Editing a nanobody against shikimate kinase

The target is shikimate kinase from Corynebacterium, an enzyme of the pathway that leads to aromatic amino acids.

Target sequence: MSYQSLIYLVGPPGAGKTTIGRRLASALSTTFIDTDERLAHSFGMPCGEIIRTRGLAEFRQAEAEVIRNTLAETGIVSLGGGAVETPAVRDMLREHTVVWLDVSPAEGVRRTSGDTNRPLLAADDPLARYIALRESRTPLYSDLCDMRVRTDQCSPQQAVAKILNWCEDHPDTHPPTTNPEALEHGETVF

Starting nanobody sequence: EVQLVESGGGTVQPGGSLRLSCEVSGTISDSSFVGWDRQAPGKQRELVATILHDGRTVYADSVKGRFAISRDKDKNTVYLEMNNLKPEDTAVYYCDVWDPYGPGPLRAESWGQGTQVTVSS

Modelled complex:
């Protein structure tokens, strides 16, 4: 049995967290969990609207709580691009498998700005702003992740295969059950 | 509605310094980024520096160590300190405001008319 009970997907917008996450969940016969969708359902509105009406601080607190609740579940969990900005989120994820899905700035802009044939040549191209957003978070993704996958350099099937191969080489990065009484009873000696 | 007014541009010799100011009028969201872009003649607009809501900053590689962005929340003003200026820094500098979580997450909500910086010997 080569599986992780939880795999967290992080990365900038347009990196393919939903596409890769759903395929990975199907390949592992497990659930795909989108934390942004859970937040939207909890508040009854899209995440952008939550931030505009409730503020970023309240959104980050709710986001961290949704992520905390996933620690007791099994599945492939996609995080919003900015979730790693919260220290508590980074702390929760250190004990778990984290895959950084990454994409070139040009491709990331194209995927998030809708379908344009030449996103870098558009007169109002937001490339500088995408770079600023991505650069602000890249150290957080890099510090947290167990592996990085460039989704602009492979097919979705190849991305899933890379993640599955990594999981087979590291079969127990998050034990399916952590029972504190069992560990303390065993008189663990480091 | 957010309005931006840039000032502080001018002509300096290489090695000189300038301080750009961007006064922001109106209310911006807690998630908004405020920053500076520039556009030299015949070139694409490019990132210079951005300051995030939590004080983190992002700089283009070409200006790291020479430029510093800061915010004065009491005056609702963002500054760009430009030191050791080079001829390649000659451009129109634009302050902008954008919200990665807004309806158009990668589009500026506003930017100003720009302020010219010219570095010539």
């Amino acid at each position: 049995m080569s599986y992780q009970s939880l795999i967290y997907l992080v990365g900038p917008p347009g990196a393919g967290k939903t596409t890769i996450g759903r395929r990975l969940a199907s390949a592992l016969s497990t659930t795909f969990i989108d934390t942004d969708e859970r937040l939207a359902h909890s508040f009854g509105m899209p995440c952008g609207e939550i931030i505009r009406t409730r503020g970023l601080a309240e959104f980050r607190q709710a986001e961290a709580e949704v992520i905390r609740n996933t620690l007791a579940e099994t599945g492939i969990v996609s995080l919003g691009g900015g979730a790693v900005e919260t220290p508590a989120v980074r702390d929760m994820l250190r004990e778990h498998t984290v895959v950084w899905l990454d994409v070139s700035p040009a491709e990331g802009v194209r995927r998030t700005s809708g379908d344009t044939n030449r996103p870098l040549l558009a007169a109002d191209d937001p490339l500088a702003r995408y770079i600023a957003l991505r650069e602000s978070r890249t150290p957080l993704y890099s510090d947290l992740c167990d592996m990085r996958v460039r989704t602009d350099q492979c097919s979705p099937q190849q991305a899933v295969a890379k993640i599955l191969n990594w999981c087979e080489d590291h079969p127990d990065t998050h034990p399916p059950t952590t029972n504190p009484e069992a560990l303390e009873h065993g008189e663990t000696v480091f | 509605e957010v309005q931006l007014v840039e000032s502080g541009g001018g002509t300096v010799q290489p090695g000189g310094s300038l301080r750009l100011s961007c006064e922001v009028s109106g209310t911006i969201s807690d998630s908004s980024f405020v920053g500076w872009d520039r556009q030299a003649p015949g070139k694409q607009r490019e990132l210079v520096a951005t300051i995030l809501h939590d004080g983190r900053t992002v700089y283009a590689d070409s200006v790291k160590g020479r430029f510093a962005i800061s915010r004065d929340k009491d005056k609702n003003t963002v500054y760009l300190e430009m030191n050791n200026l080079k001829p390649e820094d000659t451009a129109v500098y634009y302050c902008d405001v954008w919200d990665p979580y807004g309806p158009g997450p990668l589009r500026a909500e506003s930017w100003g008319q720009g302020t010219q910086v010219t570095v010539s010997s």

The site is mostly helical. It offers greasy side chains (I51, L56, L133), arginines (R60, R129, R137), acids (E85, D124) and the hydroxyl of S136. Both chains are numbered sequentially, without an antibody numbering scheme. All structures and binding outcomes here are computed, not measured. Each design is compared with the parent sequence, the best one so far, and every edit is to the nanobody.

CDR3 residue Y101 rests against the target's I51 and hydrogen-bonds to its R60 and R137. How does Y101→H affect predicted binding? It impairs it severely, and the model cannot place the nanobody reliably. Histidine is shorter and usually neutral, so it probably fails to engage both arginines as the tyrosine hydroxyl does.

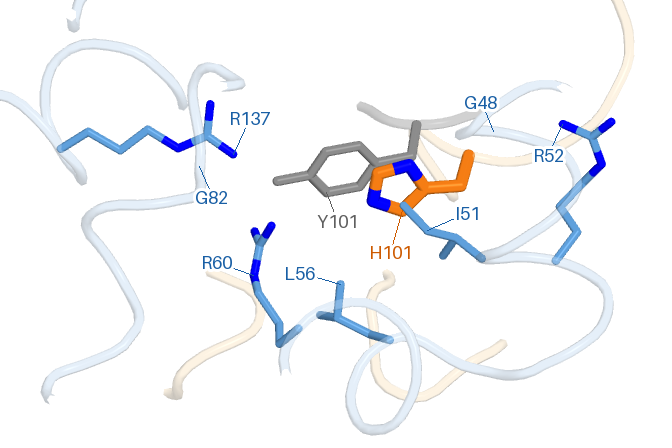
Y101→H overlaid on the parent's pose near I51, R60 and R137, with the old side chain gray, the new one orange and target residues blue. Only one of the repeated predictions is pictured each time, with dashes for its possible hydrogen bonds; some don't hold up in repeat predictions, and the text doesn't count them.

A108, in CDR3, only grazes the target's R129. Does A108→W improve predicted recognition? No, recognition worsens greatly, with no dependable binding arrangement. There may simply be too little room for a bulky indole here.

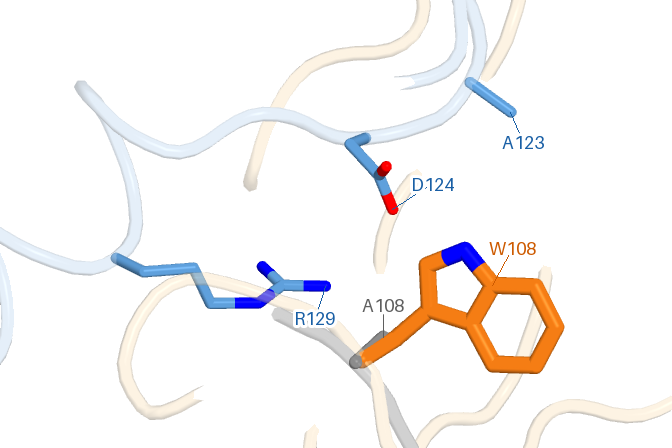
A108→W beside the target's A123, D124 and R129.

CDR1 residues D30 and S31 lie against the target's L56, Y101 bonds to the two arginines, and CDR3's R107 pairs with the target's D124. Does D30→S/S31→V/Y101→F/R107→N hurt predicted binding? Yes, badly, and the complex becomes uncertain. Losing both the tyrosine hydroxyl and a salt bridge is a plausible cause, though the edits cannot be separated.

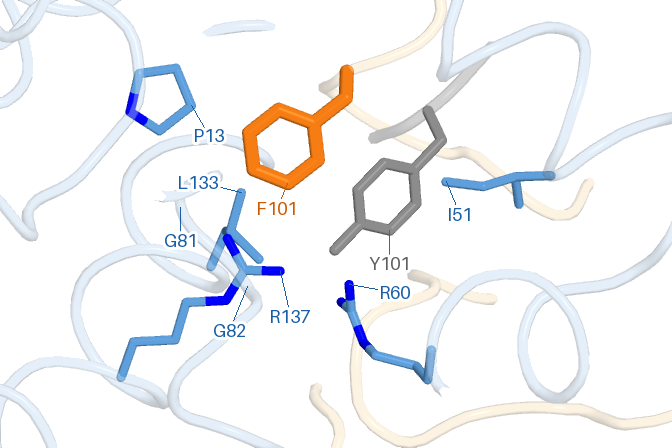
Y101→F among the target's I51, R60 and R137.

F33 in CDR1 contacts the target's L133. In CDR3, D96 forms a salt bridge with its R129, D99 has no steady partner, and Y101 bonds to R60 and R137. Is predicted binding better after F33→Y/D96→N/D99→N/Y101→E, or not? Better, yes, and this becomes the parent sequence. Y33 keeps L133 and adds a hydrogen bond to S136, while E101 touches L56 and forms salt bridges with both arginines. N96 only brushes R129, and N99 remains unengaged. The new polar bonds probably outweigh the lost salt bridge, but no single edit can be credited.

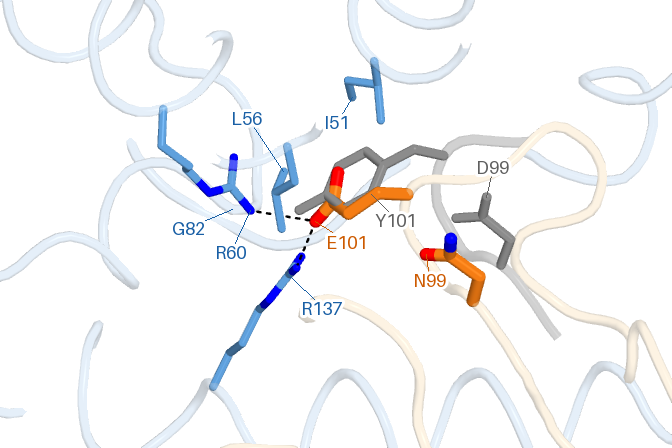
Y101→E and D99→N, with the target's L56, R60 and R137.

V34 in CDR1 makes no lasting target contact, and L52 in CDR2 just reaches the target's S136. With V34→L/L52→A, is the nanobody predicted to become less sticky? No, it becomes stickier, and both edits are kept. Neither new residue holds the target, but Y33 gains a hydrogen bond to the target's E85, and CDR2's R56 gains another to S136. The effect looks indirect, perhaps because these neighbors can settle more closely.

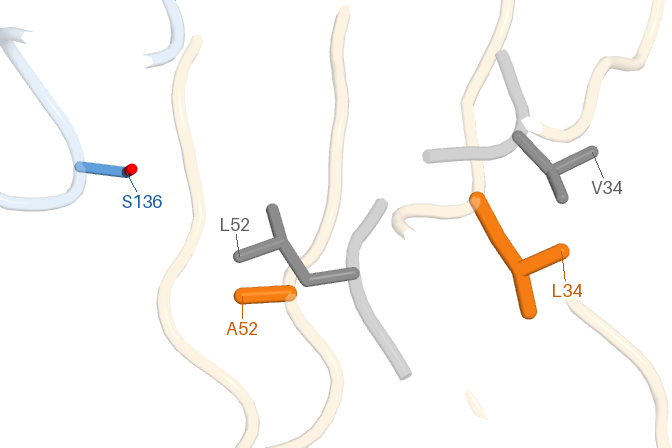
L52→A and V34→L, with the target's S136.

The nanobody's Y33 now hydrogen-bonds to E85 and S136 and leans on L133. What does Y33→N do to predicted binding? It weakens it sharply, leaving no trustworthy pose. Asparagine can form hydrogen bonds, but it likely lacks the reach for these partners, and it has no ring to cover L133.

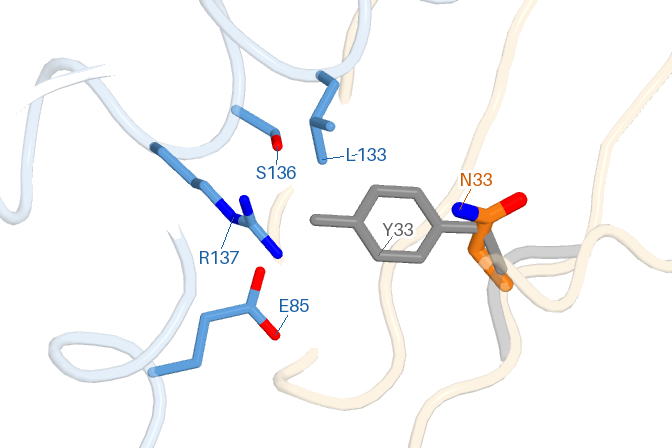
Y33→N overlaid on the parent's pose near E85, L133 and S136.

In CDR3, N96 skims the target's R129, and L106 nestles against R129 and Y130. Does N96→R/L106→F confer better predicted recognition? No, it is far worse, and the docking is unresolved. An arginine at 96 may repel R129, and phenylalanine may crowd the space that leucine fits.

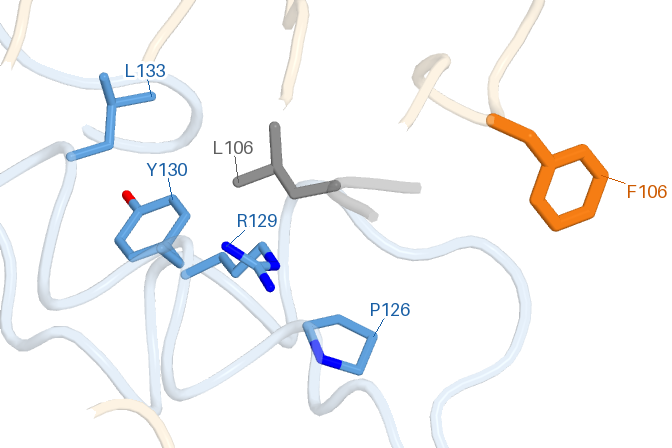
L106→F overlaid on the parent's pose near R129, Y130 and L133.

In CDR2, V58 covers the target's A132, E135 and S136, and Y59 grazes E135. In CDR3, E101 pairs with R60 and R137, and P103 grazes the target's R52. Does V58→I/Y59→I/E101→L/P103→K hurt predicted binding? Yes, heavily, and no convincing complex emerges. Leucine cannot form the salt bridges and lysine brings positive charge near R52, either of which could contribute.

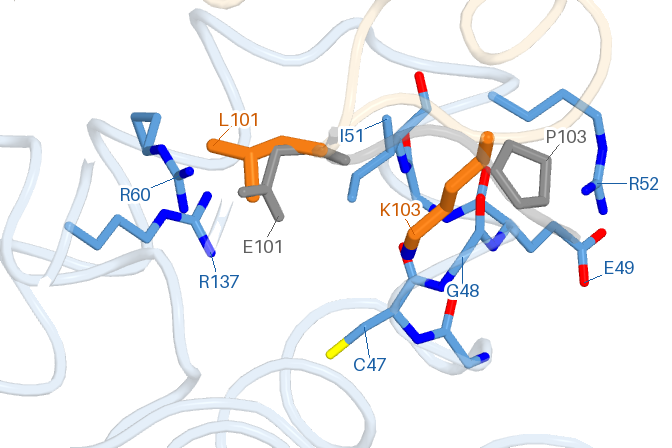
E101→L and P103→K overlaid on the parent's pose near I51, R52, R60 and R137.

Y33 engages the target's E85, L133 and S136, whereas Y59 has only its light touch on E135. Is predicted binding better after Y33→G/Y59→N? No, it is much worse. G33 has no steady contact, N59 still grazes E135, and the nanobody's R56 loses touch with L140. Removing the tyrosine at 33 is the likelier cause, given the result with asparagine there.

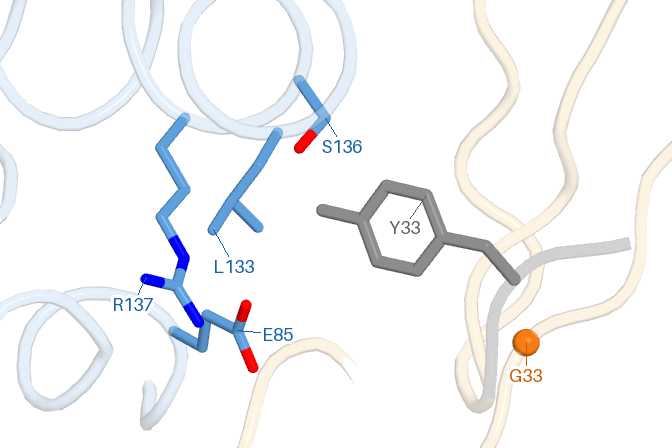
Y33→G with the target's E85, L133 and S136.

The nanobody's R56 pairs with the target's E85, bonds to S136 and lies on L140. Its S31 touches L56, N96 skims R129, and L106 contacts R129 and Y130. Is the S31→L/R56→E/N96→K/L106→T design predicted to be less sticky? Yes, far less, with no reliable placement. Among other possible causes, it sets acid against acid at E85 and base against base at R129.

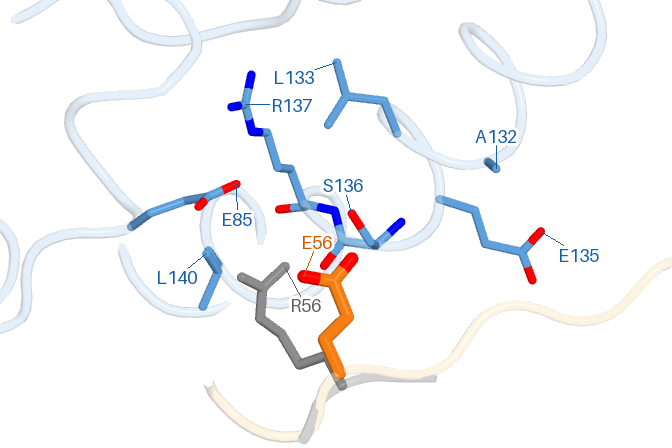
R56→E overlaid on the parent's pose near E85, S136 and L140.

R56 and E101 supply the salt bridges to the target's E85, R60 and R137. How does predicted binding respond to R56→T/E101→F? It falls steeply, and the pose is in doubt. Both replacements are neutral, so the loss of those charge pairs is the natural explanation, though each edit's share is unknown.

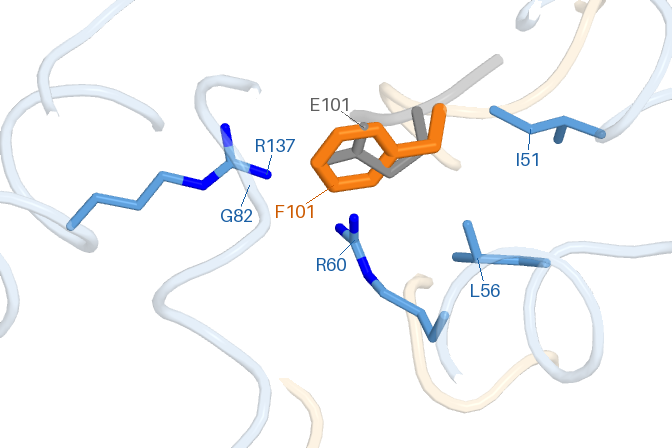
E101→F overlaid on the parent's pose near I51, R60 and R137.

S31 sits against the target's L56, and CDR3's P100 against its L133. Does S31→K/P100→Y improve predicted recognition? No, it deteriorates greatly, and the model finds no clear fit. Both side chains grow and may crowd the interface, while losing proline may loosen the loop that presents E101.

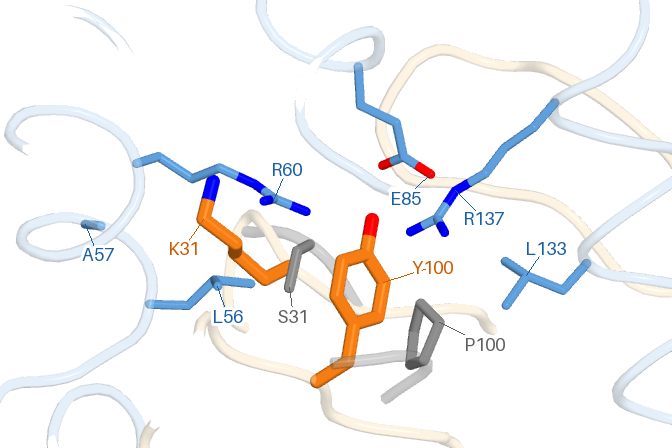
P100→Y and S31→K overlaid on the parent's pose near L56, R60 and L133.

CDR1's S29 brushes the target's L56, P100 contacts L133, E101 holds the arginine pair, and L106 lies on R129 and Y130. Does S29→G/P100→L/E101→I/L106→D hurt predicted binding? Yes, by a wide margin, and the nanobody shifts position. L100 keeps L133 and I101 meets the target's I51 and F59, but G29 and D106 hold nothing steadily. The new greasy contacts apparently cannot replace the lost salt bridges and leucine packing.

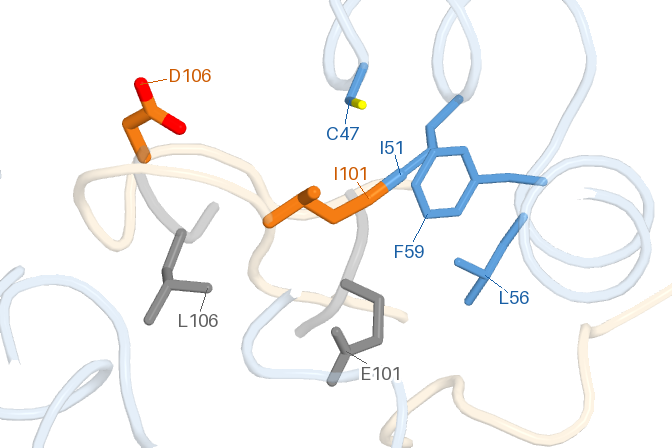
E101→I and L106→D, with the old nanobody overlaid on the new pose near I51, L56 and F59.

V58 rests on the target's A132, E135 and S136, and P100 on L133, while N96 and P103 lightly touch R129 and R52. Is predicted binding better after V58→A/N96→I/P100→N/P103→D, or not? It is far worse, with no credible docking. Less packing at 58 and a CDR3 deprived of two stiffening prolines could both matter.

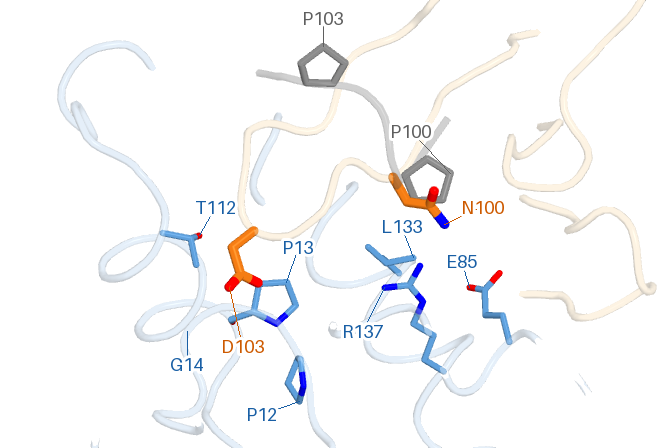
P103→D and P100→N overlaid on the parent's pose near P13, E85, L133 and R137.

S32, in CDR1, has no stable contact with the target. With S32→Y, is the nanobody predicted to lose stickiness? No, it gets stickier, and the edit joins the parent sequence. Y32 packs against the target's L56. P100 also gains L56 and L106 gains L133, although CDR3's W98 loses A132. The ring probably helps by burying a greasy surface that serine did not reach.

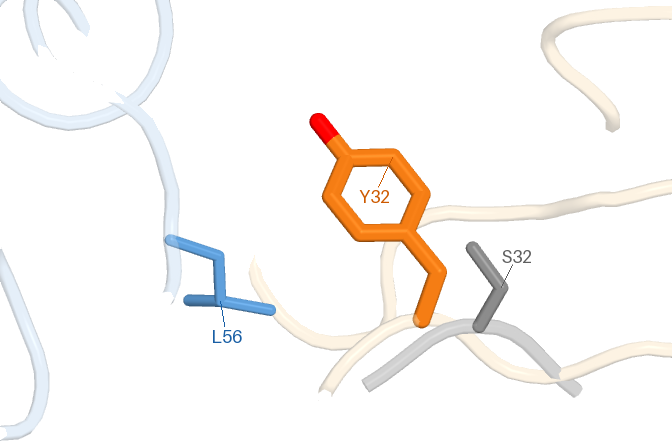
S32→Y with the target's L56.

G104, in CDR3, likewise has no steady partner. What is the predicted effect of G104→E? Binding is impaired, so the edit is dropped. E104 forms a salt bridge with the target's R118, R107 forms one with D124, and L106 gains P126, but P100 loses L56 and L106 loses L133. Replacing glycine may reshape the loop, trading useful packing for less valuable charge pairs.

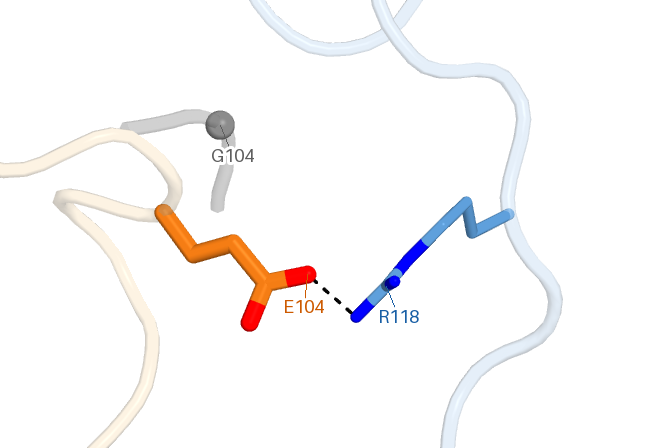
G104→E with the target's R118.

The best design carries S32→Y/F33→Y/V34→L/L52→A/D96→N/D99→N/Y101→E. It is predicted to bind far better than the start, with a confidently modelled interface.

Final sequence: EVQLVESGGGTVQPGGSLRLSCEVSGTISDSYYLGWDRQAPGKQRELVATIAHDGRTVYADSVKGRFAISRDKDKNTVYLEMNNLKPEDTAVYYCNVWNPEGPGPLRAESWGQGTQVTVSS

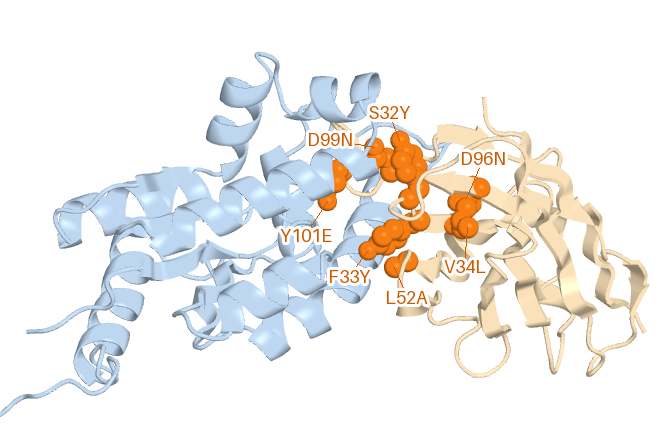
The final complex, with the target pale blue, the nanobody pale orange and side chains that differ from the start as orange spheres.

The predictions favor a nanobody that matches this target's charges while covering its greasy patches. They favor glutamate at 101 facing the target's R60 and R137, and arginine at 56 facing its E85 and S136. Tyrosine suits 33, where it both hydrogen-bonds and covers L133, and 32, where it covers L56. These two tyrosines have the clearest support, since each position was also edited alone. The nanobody's V58, W98, P100 and L106 supply further packing, and its framework residues D37 and K64 pair with the target's R129 and E135.

The predictions disfavor shrinking 33, putting tryptophan at 108 and putting glutamate at 104, even though that adds a salt bridge. Mostly on the evidence of combined edits, they also argue against histidine or greasy residues at 101, positive charge at 96, and replacing R56, L106 or the prolines at 100 and 103.